User: The target is superoxide dismutase from Halonotius.

Target sequence: MSYELDPLPYEYDALEPHLDEQVLTWHHDTHHQGYVDGWNSAEETLAENRENHDFGSSAGAIRDVTHNSSGHILHDLFWQNMSSEGGDEPSGDLADRIAEDFGSYEAWKGEFEAAAGSASGWALLVYDTFSNQLRNVVVDNHDEGAVWGGHPVLALDVWEHSYYYDYGPNRGEFVDNFFEVVDWDEPSARYQQAVELFE

Starting nanobody, numbered sequentially along the chain: QVQLVETGGGLVQPGGSLRLSCAASGFEDLIILLGWARQVPGKGLEWVSYIVSNGRTYYQDSVKGRFTISRDNAKSTVYLQMNSLKPEDTAVYYCATAQFDLETGRLQDSWGQGTQVTVSS

Predicted structure:
Amino acid sequence: MSYELDPLPYEYDALEPHLDEQVLTWHHDTHHQGYVDGWNSAEETLAENRENHDFGSSAGAIRDVTHNSSGHILHDLFWQNMSSEGGDEPSGDLADRIAEDFGSYEAWKGEFEAAAGSASGWALLVYDTFSNQLRNVVVDNHDEGAVWGGHPVLALDVWEHSYYYDYGPNRGEFVDNFFEVVDWDEPSARYQQAVELFE
Amino acid sequence: QVQLVETGGGLVQPGGSLRLSCAASGFEDLIILLGWARQVPGKGLEWVSYIVSNGRTYYQDSVKGRFTISRDNAKSTVYLQMNSLKPEDTAVYYCATAQFDLETGRLQDSWGQGTQVTVSS
Repeated sequence: MSYELDPLPYEYDALEPHLDEQVLTWHHDTHHQGYVDGWNSAEETLAENRENHDFGSSAGAIRDVTHNSSGHILHDLFWQNMSSEGGDEPSGDLADRIAEDFGSYEAWKGEFEAAAGSASGWALLVYDTFSNQLRNVVVDNHDEGAVWGGHPVLALDVWEHSYYYDYGPNRGEFVDNFFEVVDWDEPSARYQQAVELFE
Repeated sequence: QVQLVETGGGLVQPGGSLRLSCAASGFEDLIILLGWARQVPGKGLEWVSYIVSNGRTYYQDSVKGRFTISRDNAKSTVYLQMNSLKPEDTAVYYCATAQFDLETGRLQDSWGQGTQVTVSS
């Protein structure tokens, strides 16, 4: 079975002026597609190696699956938690849980922004099934720093290619502008799904 | 291949003004940033001000309200107007540019050789 790149949930210019149409087009159509292609290629290599009982390249291909599947999944999450109708603050159960676990929305956001500033890849809000609480996480290289059992709630891509075109080295301004396009309906749905699954 | 030509540095008294300019040429990829960084004695290199291709500007907090960046797109030239200069603004100022390869996502910075700005009585 081949994995496929899903279309963006909005027009390529829908997130302007926060994210430029040219960068969004490249980021989705070329960069994200590259992870899908890399994932499929690695799975084909593994299938051939199993059939031939020749495992010399299998460890490399397994690492490629981890890298490329994580790249695909994280970018998919990223596209889905933004929209032209985004912004504002979360509401409902997610907002209540953020206030409970972090003390306030502002405290959570400050901590999340610190994670985004330090990451070499991603900042995530996850529901941590081992502690039954929300947690900010830094994920480097798409696949480093994952919390085992962490269920993604919000994803922010802070690789330079995500923001440098629009903001230069000012990652902080990019992070501020991300909050202008966050579609909190999606993180709320992810949170509800995680709670239902683990409670 | 990218060439960055800086002018306008020099010696000035506290409270004075200077205008730096930088002409950039020889580009192979999309220019997405033109601006200025500085090397203050005893400190690392720090961004001072820049303009990205979409018109957004950045100013380091210590220079906001005193420095103004502008550009002439037709000439690929960026200017830094430095007013109310202070001794702590003494530094080598480097013109900088960034290029973005839209096919690979590769980012590449380029730097000039620098121009000395000295603010002293």

Advisor: All structures and outcomes here come from computational prediction, not from laboratory measurement.

User: The first step is Q108R. What does it do?

Advisor: Gln108, in the binder's CDR3, has no lasting contact with the target. The mutation is predicted to be neutral and is not kept. Arg108 finds no partner either, which probably explains the indifference, although the binder's Phe100 loses contact with the target's His161.

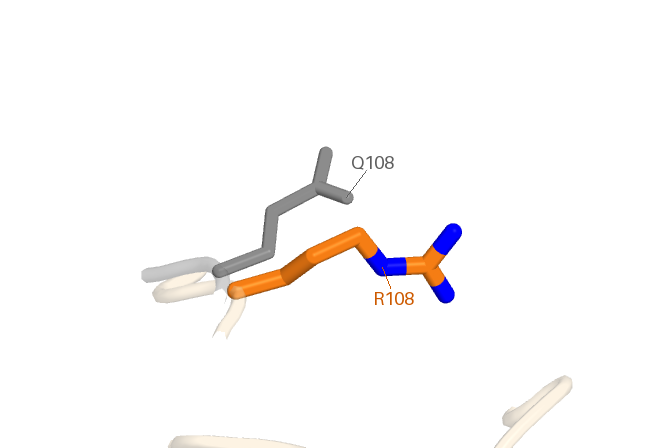
Q108R, with no target residue near enough to draw; close-ups show old side chains in gray, new ones in orange and target residues in blue. Dashes in these pictures mark polar contacts in a single prediction; the text counts only contacts that most of the models share.

User: What about Y58K+F100W?

Advisor: Tyr58 in CDR2 rests against the target's Asn170, and Phe100 in CDR3 against its Trp26 and His161. Predicted binding is much weaker, so the starting design remains the current lead. The variant cannot be placed reliably on the target. Losing the ring at 58 or enlarging the one at 100 could be responsible.

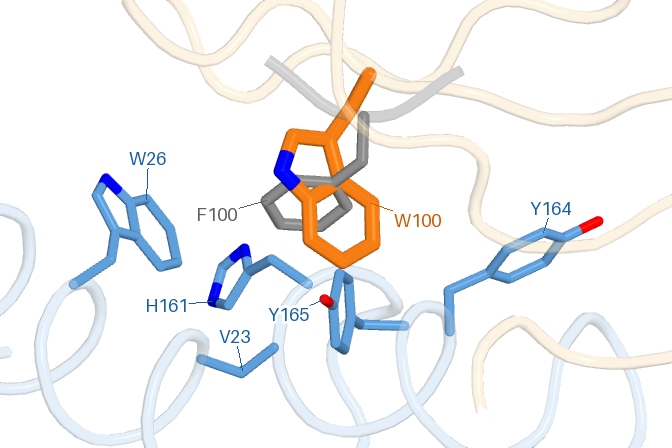
F100W overlaid on the earlier pose, with target residues Trp26, His161, Tyr164 and Tyr165.

User: And Y50I?

Advisor: Tyr50 in CDR2 lies over the target's Gly168 and Pro169 and hydrogen-bonds to the backbone of Tyr167 and Asn170. The modelled interface deteriorates sharply, and the mutation is dropped. No dependable binding pose emerges. A short, branched isoleucine probably cannot cover this loop as a flat ring does.

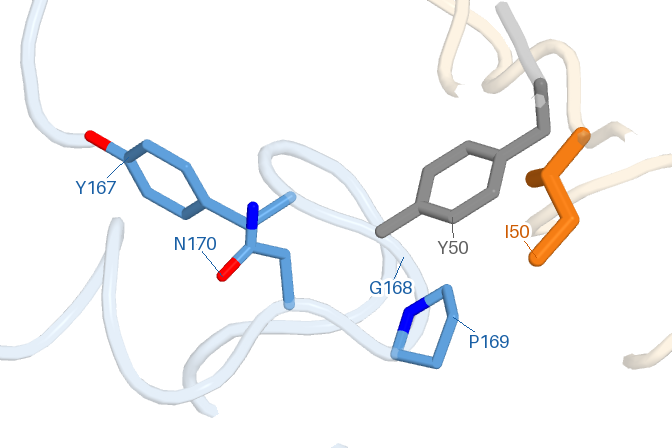
Y50I beside the target stretch from Tyr167 to Asn170.

User: How does S53A fare?

Advisor: Ser53 in CDR2 only grazes the target's Tyr165. The mutation is predicted to strengthen binding, and this variant becomes the current lead. Ala53 settles against Tyr165, likely because a methyl group suits the aromatic ring better than a hydroxyl that prefers water.

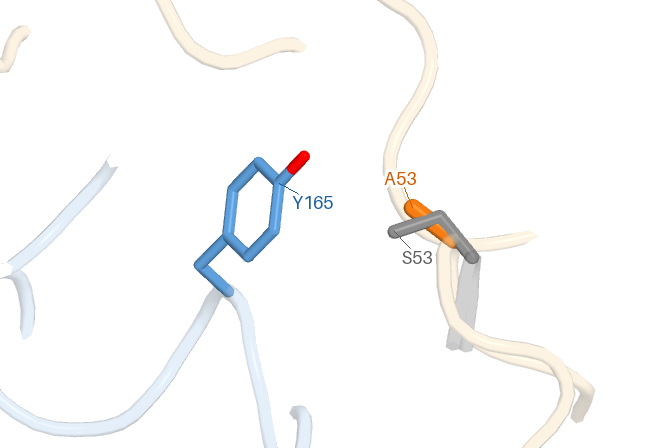
S53A next to the target's Tyr165.

User: Next is L33M+Y50F+E103P+G105T.

Advisor: Leu33 in CDR1 skims the target's Tyr164, Gly168 and Pro169, while Tyr50 grips the stretch from Tyr167 to Asn170. In CDR3, Glu103 brushes the target's Trp26 and Thr30, and Gly105 its Trp26 and His161. Together the mutations are predicted to weaken binding, and none is kept.

Met33 drifts out of contact, and Phe50, lacking the hydroxyl, holds only Pro169. Pro103 and Thr105 touch the target lightly. The binder's Leu102 gains contact with Trp26, but its Arg56 loses a salt bridge to the target's Glu173. Looser contact around the target loop may matter, though no single mutation can be blamed.

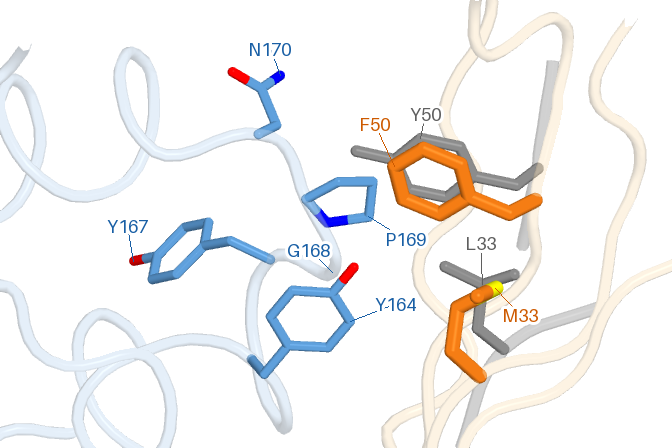
Y50F and L33M near the target's Tyr164 and Tyr167 to Asn170.

User: What happens with V52L+F100L?

Advisor: Val52 in CDR2 lightly touches the target from Tyr165 to Gly168, and Phe100 now sits against Trp26 and Tyr165. Predicted binding is weaker, so the current lead stands. Leu52 reaches Tyr167 and Gly168, and Leu102 meets Trp26, but Leu100 merely grazes His161 and Tyr50 loses its hydrogen bonds. Removing a ring from among the target's aromatics is a plausible cost, but this pair cannot separate the two mutations.

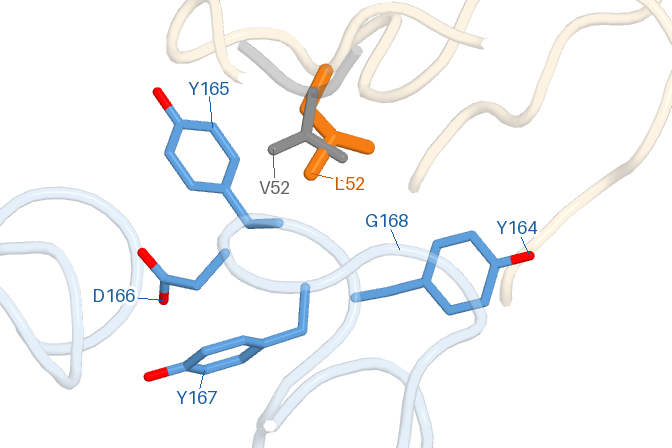
V52L alongside target residues Tyr164 to Gly168.

User: And R56K+L102I+L107V+D109H?

Advisor: Arg56 in CDR2 leans on the target's Tyr167, hydrogen-bonds to the backbone of Pro17 and Asp166, and forms a salt bridge with Glu173. In CDR3, Leu102 brushes the target's Gln22 and Trp26, Leu107 contacts its Glu160 and Tyr164, and Asp109 just reaches Tyr164. The modelled interface improves, and all four mutations enter the current lead.

Lys56 retains only the salt bridge. Ile102 nestles against Trp26 and Thr30, Val107 keeps the leucine's partners, and His109 lies against Tyr164 and hydrogen-bonds to Glu160. Elsewhere in the binder, Leu30 shifts from Tyr165 to Trp26, Leu33 engages Tyr164, and Asn54 loses a hydrogen bond to Asp166. Replacing an acid near Glu160 with a hydrogen-bond donor may help, but the credit belongs to the group.

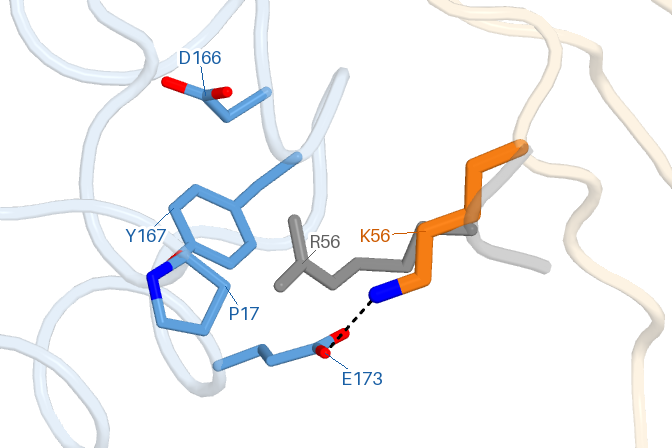
R56K with the target's Pro17, Asp166, Tyr167 and Glu173.

User: What does V52R do?

Advisor: Val52 makes only glancing contact with the target from Tyr164 to Gly168. The mutation is predicted to be deleterious and is set aside. Arg52 lies against Asp166 and Tyr167 and hydrogen-bonds to the Asp166 backbone, so the contacts do not explain the loss. Partly burying a charge may cost more than they return.

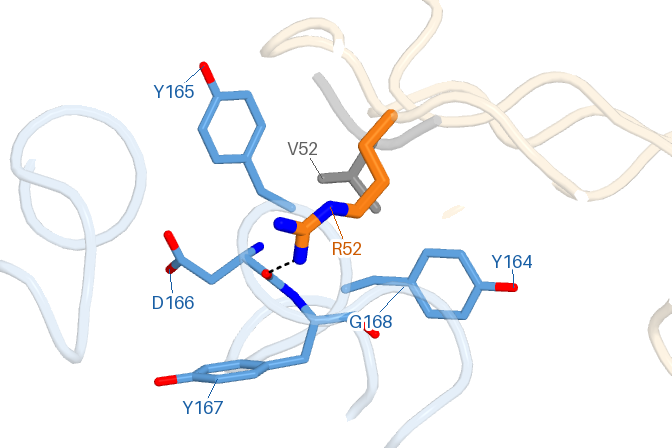
V52R facing the target's Tyr164 to Gly168.

User: How about L30R?

Advisor: Leu30 in CDR1 touches the target's Trp26. Predicted binding is about the same, and the current lead keeps its leucine. Arg30 forms no persistent contact, which suggests that this leucine contributes little.

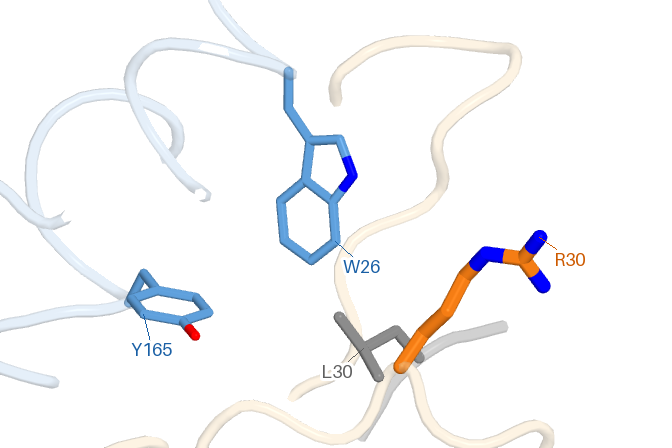
L30R near the target's Trp26 and Tyr165.

User: And V52L on its own?

Advisor: Val52 still just skims the target from Tyr164 to Gly168. Here predicted binding is stronger, and the mutation is carried forward. Leu52 fits against Tyr167 and Gly168, while Tyr50 gives up its Gly168 contact and its hydrogen bond to Tyr167. The longer, uncharged side chain probably fills space that valine leaves open. That casts suspicion on F100L in the earlier pair, although the surrounding sequence has changed since.

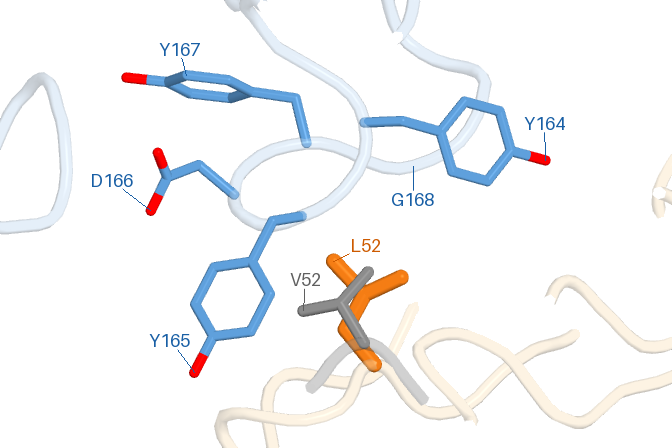
V52L with target residues Tyr164 to Gly168, including Tyr167.

User: What comes of E28T+I32L?

Advisor: Both are in CDR1. Glu28 has no regular partner, while Ile32 sits against the target's Tyr164 and Tyr165. The pair is predicted to be beneficial and joins the current lead. Thr28 stays off the target, and Leu32 holds both tyrosines. The binder's Asn54 now contacts Tyr165 and hydrogen-bonds to its backbone. Leucine's shape may let the loops seat better, or shedding a negative charge may help against this acidic target.

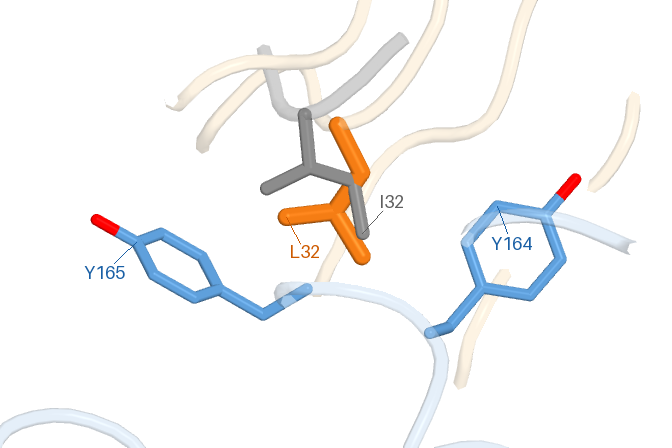
I32L against the target's Tyr164 and Tyr165.

User: What about I102H?

Advisor: Ile102 presses against the target's Trp26, and its backbone hydrogen-bonds to His31. The modelled interface deteriorates, so isoleucine stays. His102 only brushes Trp26, and the His31 bond disappears. Phe100 also loses His31 and Asn54 loses Tyr165, despite new links from Leu30 to Tyr165 and from Gly105 to His161. A polar ring seems to suit this spot less well than an aliphatic side chain.

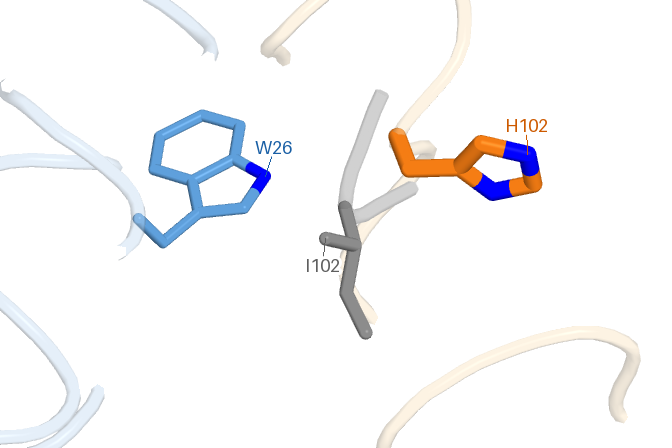
I102H beside the target's Trp26.

User: Then L32V+N54D+A98P+E103D?

Advisor: Leu32 contacts the target's Tyr164 and Tyr165, and Asn54 touches Tyr165 and bonds to its backbone. In CDR3, Ala98 rests on Tyr164, and Glu103 grazes the target's Thr30 and His31. Predicted binding is far weaker, and the whole set is discarded. The variant has no trustworthy pose to inspect. Valine has less reach, Asp54 lacks a side-chain donor and would sit near the target's Asp166, and proline could distort CDR3. Any of these might contribute.

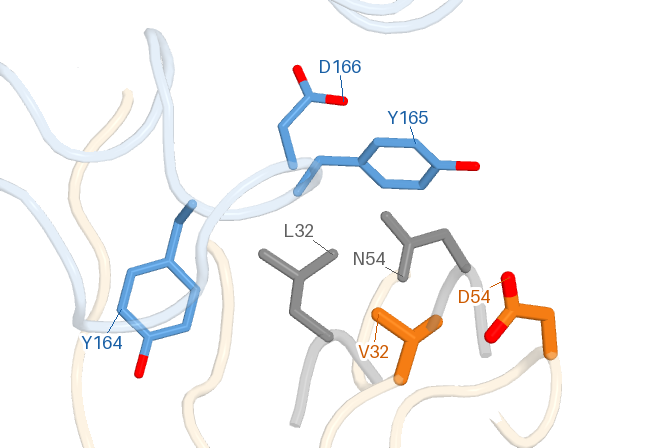
L32V and N54D overlaid on the earlier pose, with the target's Tyr164, Tyr165 and Asp166.

User: How does A98M fare?

Advisor: Ala98 puts its methyl group against the target's Tyr164. The mutation is predicted to weaken binding greatly, leaving the current lead unchanged. Met98 still touches Tyr164, but the binder's Leu33 loses that residue, and Phe100 and Ile102 both lose His31. The longer side chain probably crowds a tight space and displaces its neighbors.

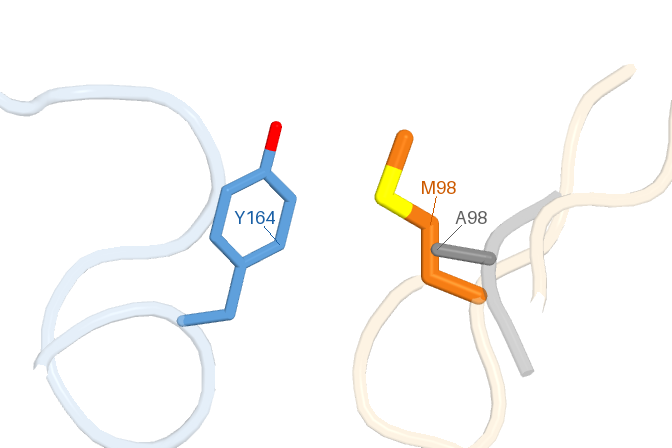
A98M next to the target's Tyr164.

User: And V107W?

Advisor: Val107 sits against the target's Glu160 and Tyr164. Predicted binding is much weaker, and valine is retained. Trp107 keeps both partners and adds His161, while His109 gains a hydrogen bond to Tyr164. However, Phe100 loses His31 and His161, and Ala53 loses Tyr165. The bulky indole appears to make its contacts at the expense of the surrounding fit.

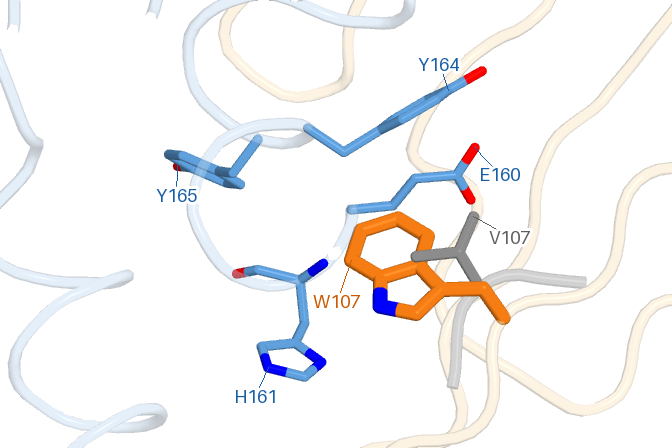
V107W among the target's Glu160, His161, Tyr164 and Tyr165.

User: What does G105L do?

Advisor: Gly105 hydrogen-bonds through its backbone to the target's His31. The mutation is predicted to be deleterious and is not adopted. Leu105 reaches Trp26, Thr30 and His31, and Leu30 picks up Tyr165. Yet the backbone bonds from positions 105 and 102 to His31 vanish, as do Phe100's contact with His31 and Asn54's hydrogen bond to Tyr165. Glycine likely lets CDR3 approach more closely, which would also fit the earlier variant containing G105T.

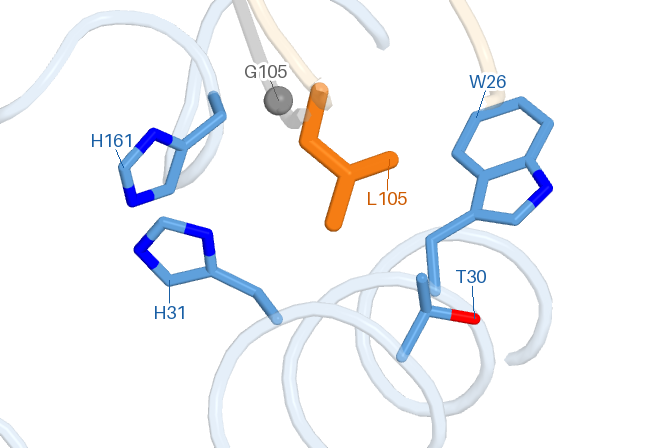
G105L with the target's Trp26, Thr30, His31 and His161.

User: Which design is best overall?

Advisor: The current lead, carrying E28T+I32L+V52L+S53A+R56K+L102I+L107V+D109H. Its predicted binding is far stronger than the starting design's, and its interface is modelled with confidence.

Final sequence: QVQLVETGGGLVQPGGSLRLSCAASGFTDLILLLGWARQVPGKGLEWVSYILANGKTYYQDSVKGRFTISRDNAKSTVYLQMNSLKPEDTAVYYCATAQFDIETGRVQHSWGQGTQVTVSS

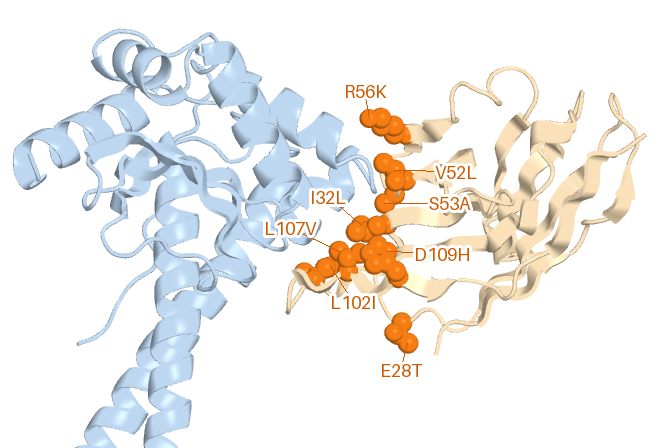
The whole final complex, with the target in pale blue, the binder in pale orange and side chains that differ from the start as orange spheres.

User: What does this target want from a binder?

Advisor: The predictions favor snug, mostly nonpolar coverage of its helical aromatic residues and the adjoining loop. The target's Tyr164 and Tyr165 are central, met by the binder's Leu32, Leu33, Ala53, Ala98 and Val107. Asn54 adds a hydrogen bond to the Tyr165 backbone, and His109 one to Glu160.

Across the target's Tyr167 to Pro169, they favor leucine at binder position 52 and tyrosine at 50, with framework Trp47 also against Pro169. Around the target's Trp26, His31 and His161, they favor Phe100, an aliphatic residue at 102 and glycine at 105, with the CDR3 backbone close enough to bond to His31. Positions 30 and 108 tolerate arginine without benefit.

The changes to avoid are added bulk at 98, 105 or 107, isoleucine at 50, arginine at 52 and histidine at 102. A larger side chain can gain contacts of its own and still weaken predicted binding when its neighbors lose theirs.